The target was a DUF1617 family protein from Paenibacillus.

Target sequence: MRYIKLKIQNQQLEWLVQFCLKFEMNAKGSRQRSKFIKILQDKVEDYRNHRQELIELYASKDENGNPLIILDNGERCYDVEDKNGYMKEFIELQLEYNYINQTEENIKMLKIVGDAYLNHEDMFLGIEGDFYHYICIEFEEFFEKQGKEISSK

Starting binder sequence: MSKAEELVEKLAEALKKAGLEKEAEEVREIKKKNDFSEEALKALLRQLKSNPPSIAAVKVYNLMKEIAKGRVRIEQ

This is the structural model for those sequences.
């Protein structure tokens, strides 16, 4: 049994959505990009829900047990006493991986999106970015595995 | 070199390279005024290494600044 999984950290999800929106694609490619973005946006929603649960766990509570909301320079904020605990858990949440499985349904999408990603124009390379590099590795492994599958058959 | 010294050195240098020299100096003061646990320092260093350098620096700086106040902005 083989699996090919793209792994993408929570902190990379929103960047990846915005980056994929920059691709220039024909109508067919755009539809595949939209499918990929939908998958990512569902994971963004899950991440945001977990982030909200985490901050509500650490936030000071009012007399009704609801998170206390304070104003700091006009911005609504949570008040956090265990700063170190929250910081550690928040970072660990950001670094957690999401997996996108290679399925027969997703293979076409991943090939189209992966090609667009890996052939992105030089402008991104002028903005140094570990996100681009890490996700390049994921798509390169996907394409390498596809080549090995074809050879072994 | 301690984890705190490693964090401050790496973060300040990344902020300077991004053109944020005022923020780079501010990092040292934030560290002086706050007692970060070893686990929090390890997490901050992992975050700094796992992002594009300028993006990582801004993320870590903003997180340290907000947490030093004990306040976390409500985001969507």
């Amino acid at each position: 049994m083989r699996y090919i999984k793209l792994k993408i950290q929570n902190q990379q999800l929103e960047w990846l959505v915005q980056f994929c929106l920059k691709f220039e694609m024909n109508a067919k490619g755009s539809r595949q990009r939209s499918k990929f973005i939908k998958i990512l946006q569902d994971k963004v929603e899950d991440y945001r829900n977990h982030r909200q649960e985490l901050i509500e766990l650490y936030a000071s509570k009012d007399e009704n047990g609801n998170p206390l909301i304070i104003l700091d320079n006009g911005e609504r904020c949570y008040d956090v006493e265990d700063k170190n605990g929250y910081m550690k858990e928040f970072i660990e949440l950001q670094l957690e991986y999401n997996y996108i499985n290679q399925t027969e349904e997703n293979i076409k999408m991943l090939k189209i999106v992966g090609d667009a990603y890996l052939n992105h124009e030089d402008m991104f390379l002028g903005i140094e970015g570990d996100f681009y590099h890490y996700i390049c590795i994921e798509f390169e492994e996907f394409f390498e595995k596809q080549g090995k599958e074809i050879s072994s058959k | 070199m301690s984890k705190a010294e490693e964090l401050v050195e790496k973060l300040a240098e990344a902020l300077k390279k991004a053109g944020l020299e005022k923020e780079a100096e501010e990092v040292r003061e934030i560290k002086k005024k706050n007692d970060f646990s070893e686990e929090a320092l390890k997490a901050l260093l992992r975050q700094l290494k796992s992002n594009p350098p300028s993006i990582a620096a801004v993320k870590v700086y903003n997180l340290m600044k907000e947490i030093a106040k004990g306040r976390v902005r409500i985001e969507q």

All structures and effects on binding were computed with a model rather than measured.

## Mutant S37Y/G70K

Relative to the starting design, which served as the baseline, S37Y with G70K was predicted to be very harmful. In the binder's loops, Ser37 had made a backbone hydrogen bond to target Asn84, and Gly70 had paired backbone to backbone with target Val80. The mutant could not be placed reliably on the target. Larger side chains may have disturbed these close approaches, but neither mutation could be singled out.

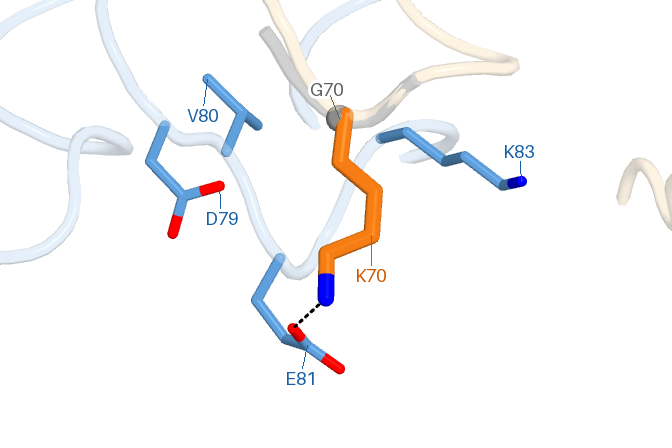
G70K, with the old side chain in gray, the new one in orange, and target Asp79, Val80, Glu81 and Lys83 in blue. Here and below, any dashes link polar atoms that lie close in one sampled model; a bond that most other predictions lack is treated as absent in the text.

## Mutant P52R/A68Q

Computed binding went down with P52R and A68Q. The binder's loop residue Pro52 had rested against target Asp130, which arginine only grazed despite its complementary charge. In helix 4, Gln68 preserved the backbone hydrogen bond to target Lys83. Losing proline's contact and rigidity was a plausible cause, though it was not isolated.

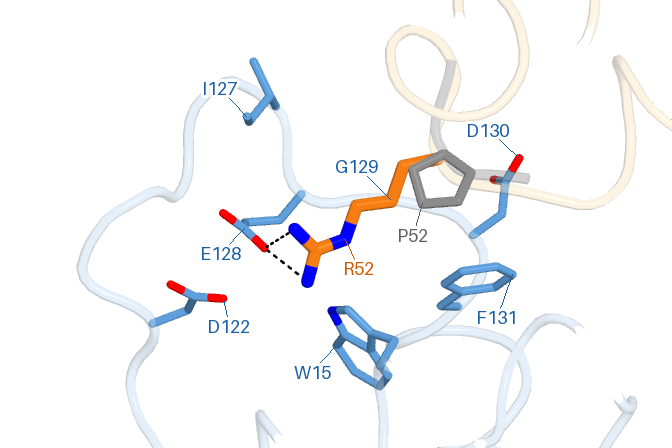
P52R near target Trp15, Ile127, Asp130 and Phe131.

## Mutant L44W/V72G

The mutant combining L44W and V72G was much less likely to bind, by the model. Leu44, in binder helix 3, had contacted target Met87 and Ile91. Val72, in the binder's strand, had lain against target Ile55 and Tyr86 while pairing with the backbone of Tyr78. No dependable arrangement emerged, so crowding by tryptophan and a gap left by glycine both remained conjectures.

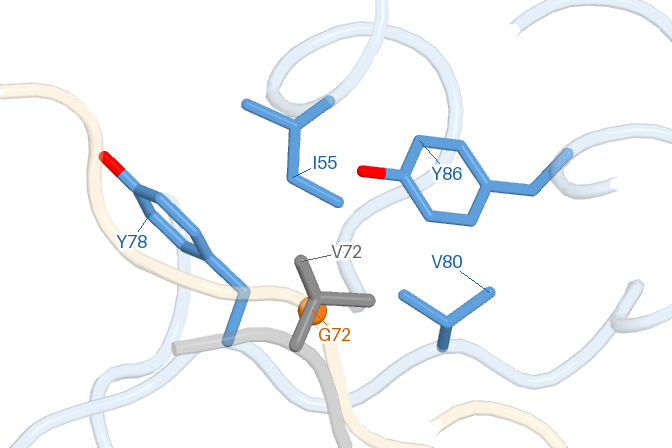
V72G among target Ile55, Tyr78, Val80 and Tyr86.

## Mutant R46H/V72G

Pairing R46H with V72G was predicted to weaken binding greatly, and again gave no reliable complex. Arg46, in binder helix 3, had touched target Leu95. V72G, shared with the preceding mutant, was a reasonable suspect, since glycine removes hydrophobic contact and loosens a strand, but it was never tested alone.

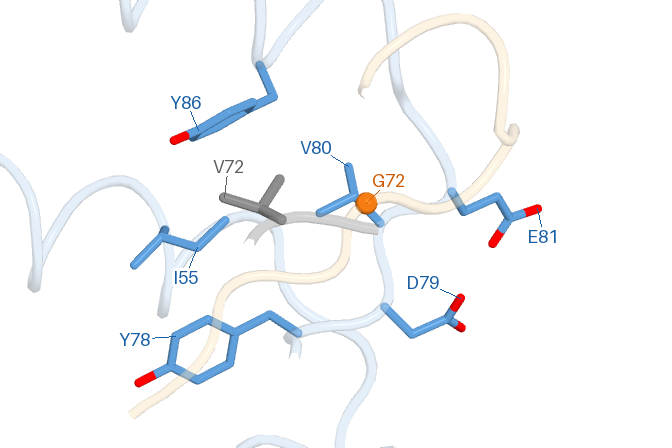
V72G, with the mutant laid onto the baseline's pose, near target Ile55, Tyr78, Val80 and Tyr86.

## Mutant N51G/I74V

With N51G and I74V, computed binding went up, and both loop mutations entered the baseline. Binder Asn51 had hydrogen-bonded to target Gln11, whereas Gly51 merely brushed target Tyr134, and binder Lys59 took over the bond to Gln11. The smaller Val74 lost contact with target Ile69 but stayed against Arg76, Cys77 and Tyr78 and kept its backbone pairing with Arg76. These exchanges did not clearly explain the gain.

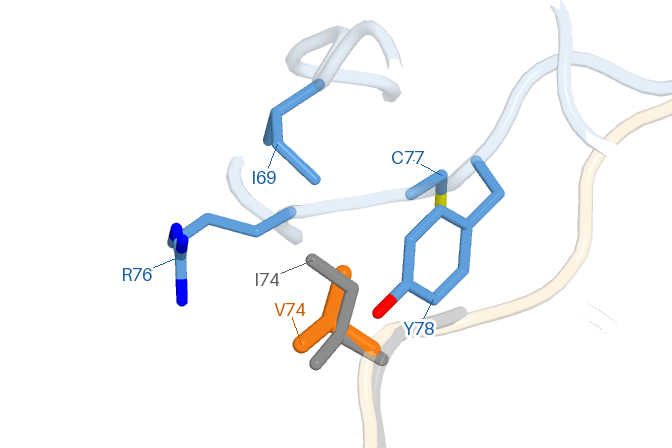
I74V beside target Ile69, Arg76, Cys77 and Tyr78.

## Mutant L44Y

On its own, L44Y was predicted to be very harmful. Tyrosine still met target Met87 and Ile91, while nearby binder Arg46 left target Leu95 for a salt bridge with Glu92. The bulkier, hydroxyl-bearing ring may have fitted this hydrophobic patch poorly and altered how helix 3 sat.

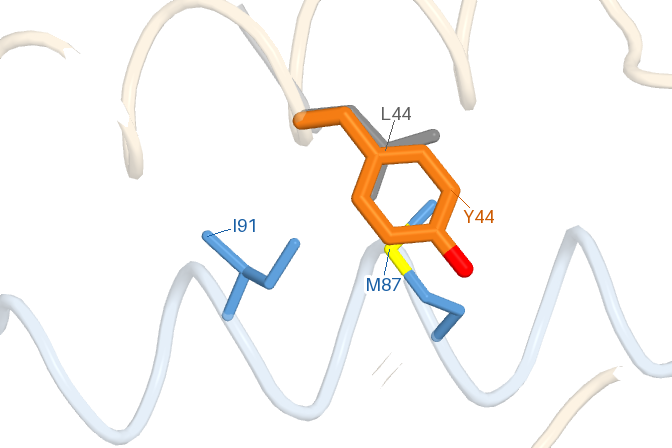
L44Y beside target Met87 and Ile91.

## Mutant L44V/R71E

Computed binding fell sharply with L44V and R71E. The shorter Val44 reached target Met87 but no longer Ile91. In the strand, binder Arg71 had formed a salt bridge with target Asp79, whereas Glu71 lost it and brought a negative charge close to target Asp72. Binder Ile67 also lost contact with target Met87. Poorer hydrophobic coverage and charge repulsion could each have contributed.

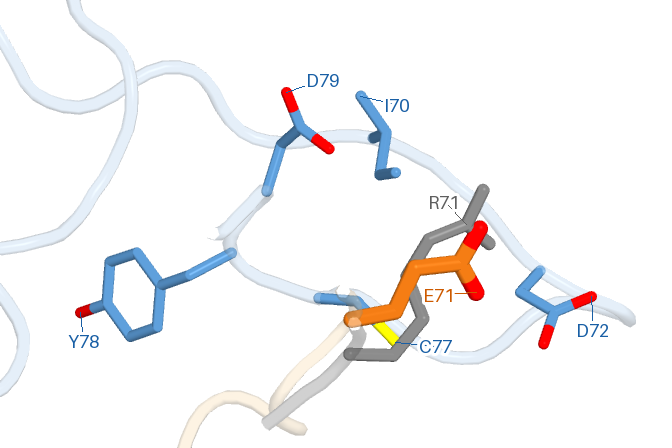
R71E near target Ile70, Asp72, Cys77 and Asp79.

## Mutant F36N/S37N

Together, F36N and S37N made the design much less likely to bind, by the model. In this binder loop, Phe36 had covered target Met87, but Asn36 only skimmed Asn84. Asn37 remained against target Asn84 without the backbone hydrogen bond, and binder Lys59 lost its bond to target Gln11. The loop appeared to have lost both a hydrophobic and a polar anchor.

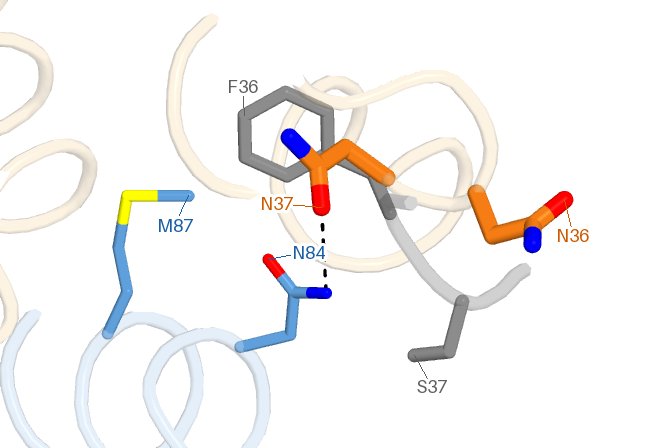
F36N and S37N with target Asn84 and Met87.

## Mutant E39D

E39D was predicted to be harmless but offered no gain, so it was not retained. In binder helix 3, aspartate contacted target Lys88 as glutamate had, suggesting that either acidic side chain suited this positive neighbor. A salt bridge also appeared between binder Lys69 and target Asp72, without evident benefit.

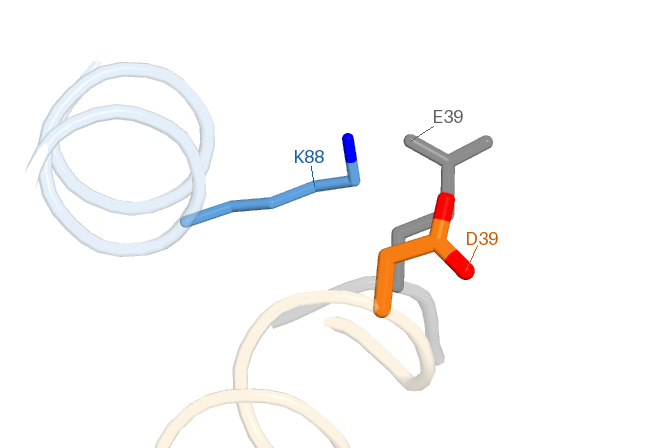
E39D beside target Lys88.

## Mutant D35L

The mutation D35L was predicted to weaken binding. This binder loop position kept its backbone hydrogen bond to target Asn84, so the contacts did not account for the decline. A hydrophobic side chain may simply have suited the loop less well.

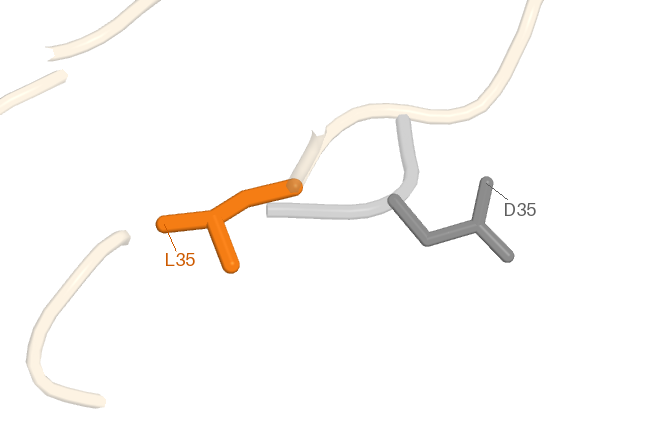
D35L, with no target residue close enough to be drawn.

## Mutant K59Y

Computed binding dropped with K59Y. Lys59, in binder helix 4, had hydrogen-bonded to target Gln11, whereas tyrosine leaned against target Ile127. The new hydrophobic contact apparently did not make up for removing the flexible, polar lysine from beside Gln11.

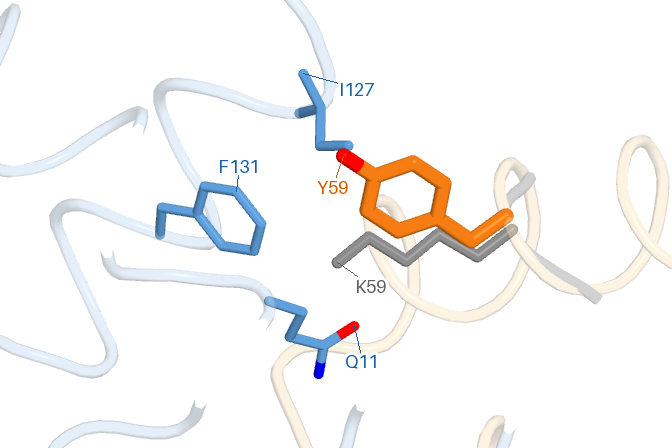
K59Y near target Gln11, Ile127 and Phe131.

## Mutant D35N/L63D

D35N with L63D left computed binding about the same, and the baseline stood. Binder Asn35 lost the backbone hydrogen bond to target Asn84. In helix 4, Leu63 had contacted target Met87, Phe90 and Ile91, of which aspartate kept only Phe90. Either leucine's contacts were dispensable or other changes compensated, such as binder Ala40 reaching target Met87 and binder Gln47 reaching target Leu95.

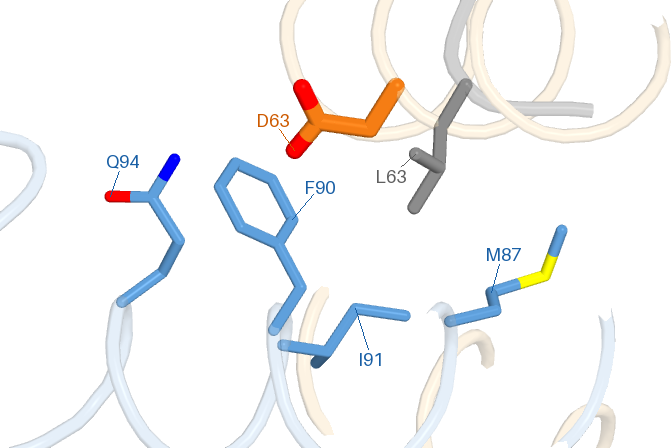
L63D among target Met87, Phe90, Ile91 and Gln94.

## Mutant L63N

L63N was predicted to be helpful and was carried into the baseline. Asparagine exchanged leucine's hydrophobic contacts for a hydrogen bond to target Gln94, suggesting that a neutral amide suited the polar edge of this patch. Binder Gln47 also gained contact with target Leu95, and binder Ser50 bonded to target Gln9. Binder Lys59 now touched target Gln11 without a hydrogen bond.

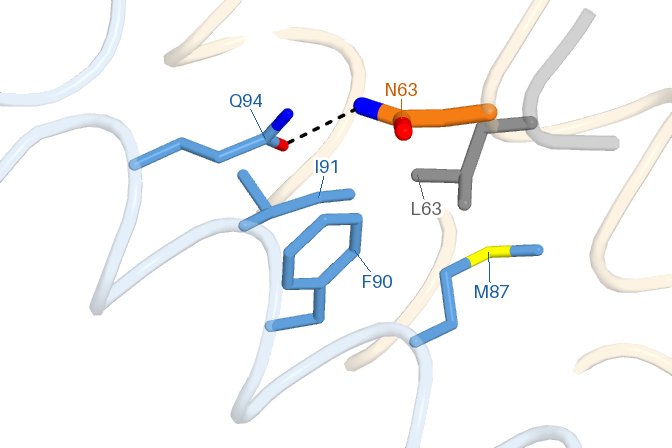
L63N among target Met87, Phe90, Ile91 and Gln94.

## Mutant R73G/V74I

The mutant carrying R73G and V74I was about as likely to bind as the baseline, by the model, and was not kept. Binder Arg73 had made only glancing contact with the target strand, so glycine probably had little to lose. Ile74 matched the baseline's Val74, touching target Ile69, Arg76, Cys77 and Tyr78 and pairing with the backbone of Arg76.

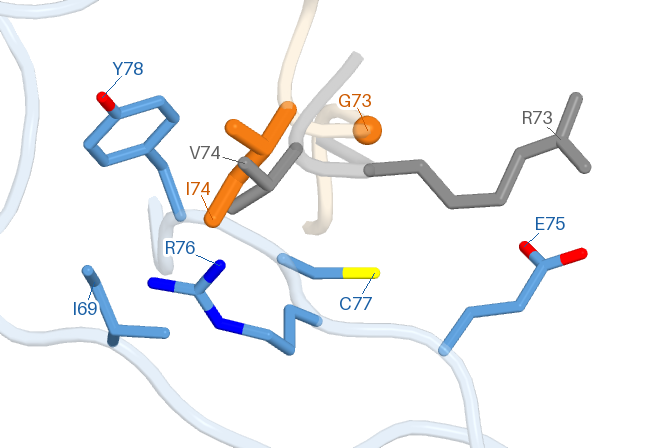
R73G and V74I with target Ile69, Glu75, Arg76, Cys77 and Tyr78.

## Mutant R73Q

R73Q was predicted to be neutral, leaving the baseline unchanged. Glutamine replaced arginine's marginal contacts with a hydrogen bond to target Glu75. Such a bond may add little where water can compete for the same groups.

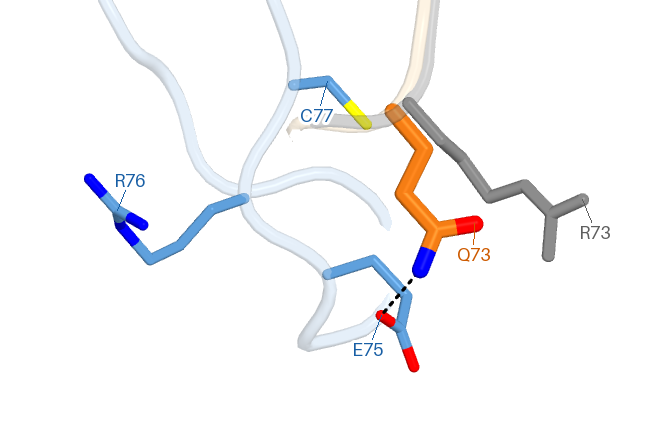
R73Q beside target Glu75, Arg76 and Cys77.

## Mutant A43P/R73F

The combination of A43P and R73F was predicted to be harmful. Pro43 kept alanine's contacts with target Lys88 and Ile91 and added Glu92, while Phe73 settled against target Glu75 and Cys77. However, binder Glu39 lost target Lys88, and binder Ser50 lost its bond to target Gln9. Proline cannot donate a backbone hydrogen bond and may have strained helix 3, although its effect was not isolated.

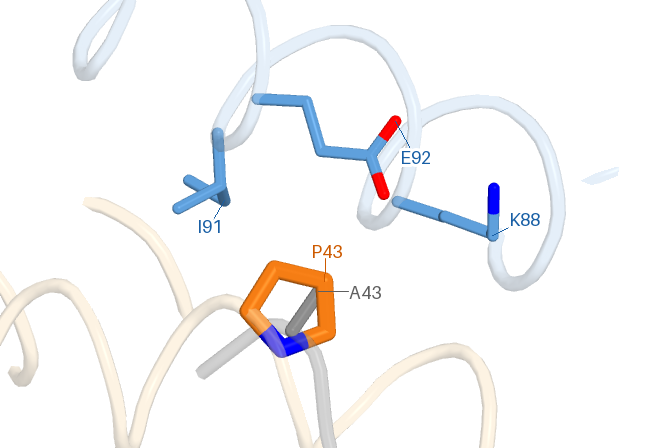
A43P near target Lys88, Ile91 and Glu92.

## Mutant Q47H

Computed binding went down steeply with Q47H. From binder helix 3, Gln47 had hydrogen-bonded to both target Gln11 and Gln94. Histidine kept the bond to Gln11 and the contacts with target Ile91 and Leu95, but lost the bond to Gln94. Its rigid ring presumably could not bridge the two partners as the flexible glutamine had.

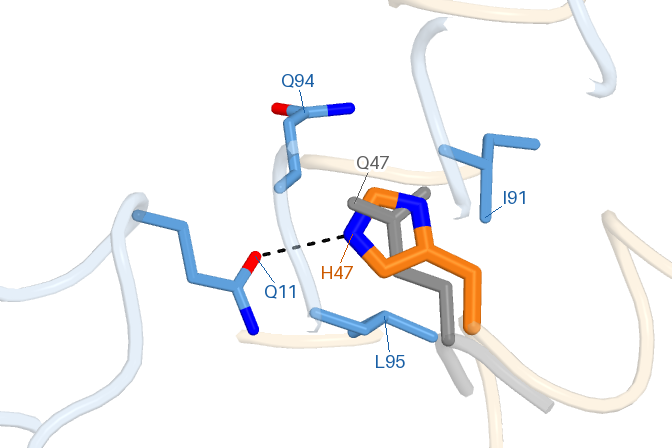
Q47H among target Gln11, Ile91, Gln94 and Leu95.

## Mutant I55L/V74E

I55L with V74E was predicted to strengthen binding, and both joined the baseline. In helix 4, binder Ile55 had contacted target Ile127 and Phe131, whereas leucine met Trp15 and Phe131. Glu74 gave up target Ile69 and Cys77 but added a salt bridge to its backbone pairing with Arg76. Binder Pro52 also reached target Phe131, and binder Ser54 gained contact with target Ile127 and a backbone hydrogen bond to Asp130. Better seating of helix 4, the new charge pair, or both could have explained the gain.

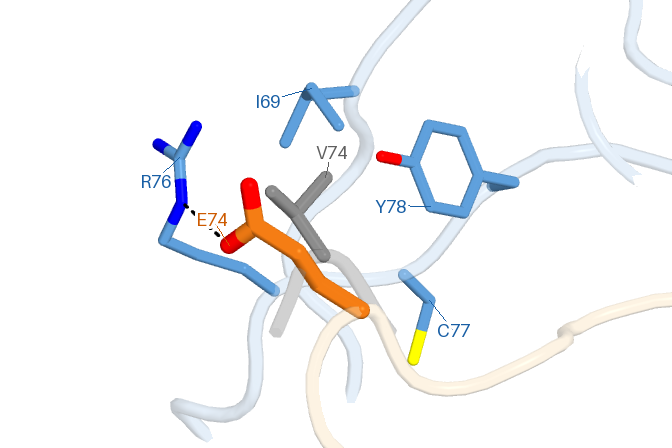
V74E beside target Ile69, Arg76, Cys77 and Tyr78.

## The resulting design

The I55L/V74E mutant was the best design overall, differing from the start by N51G, I55L, L63N and I74E. By the model, it was far more likely to bind than the starting design, and its interface was predicted with confidence.

Final binder sequence: MSKAEELVEKLAEALKKAGLEKEAEEVREIKKKNDFSEEALKALLRQLKSGPPSLAAVKVYNNMKEIAKGRVREEQ

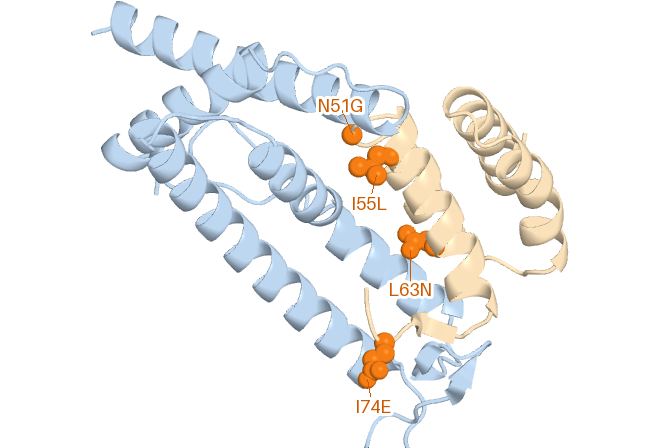
The whole final complex, with the target in pale blue, the binder in pale orange and the side chains that differ from the start as orange spheres.

Along the target helix bearing Met87, Ile91 and Gln94, the predictions favored leucine at binder position 44 for the hydrophobic patch, with glutamine at 47 and asparagine at 63 offering amides to its polar edge. Lysine was preferred to tyrosine at binder position 59, near target Gln11. Evidence from paired mutations, which was less direct, supported keeping binder Phe36, Ser37 and Pro52, with glycine at 51 and leucine at 55, the latter facing target Trp15 and Phe131.

Along the target strand, the predictions favored designs with backbone pairing through binder positions 70, 72 and 74, a hydrophobic Val72, and complementary charges, with binder Arg71 facing target Asp79 and binder Glu74 facing target Arg76. These preferences also rested on paired mutations. Binder positions 39 and 73 tolerated some change. The predictions argued directly against tyrosine at 44, histidine at 47 and leucine at 35, and more tentatively against tryptophan or valine at 44, proline at 43, lysine at 70, glutamate at 71 and glycine at 72.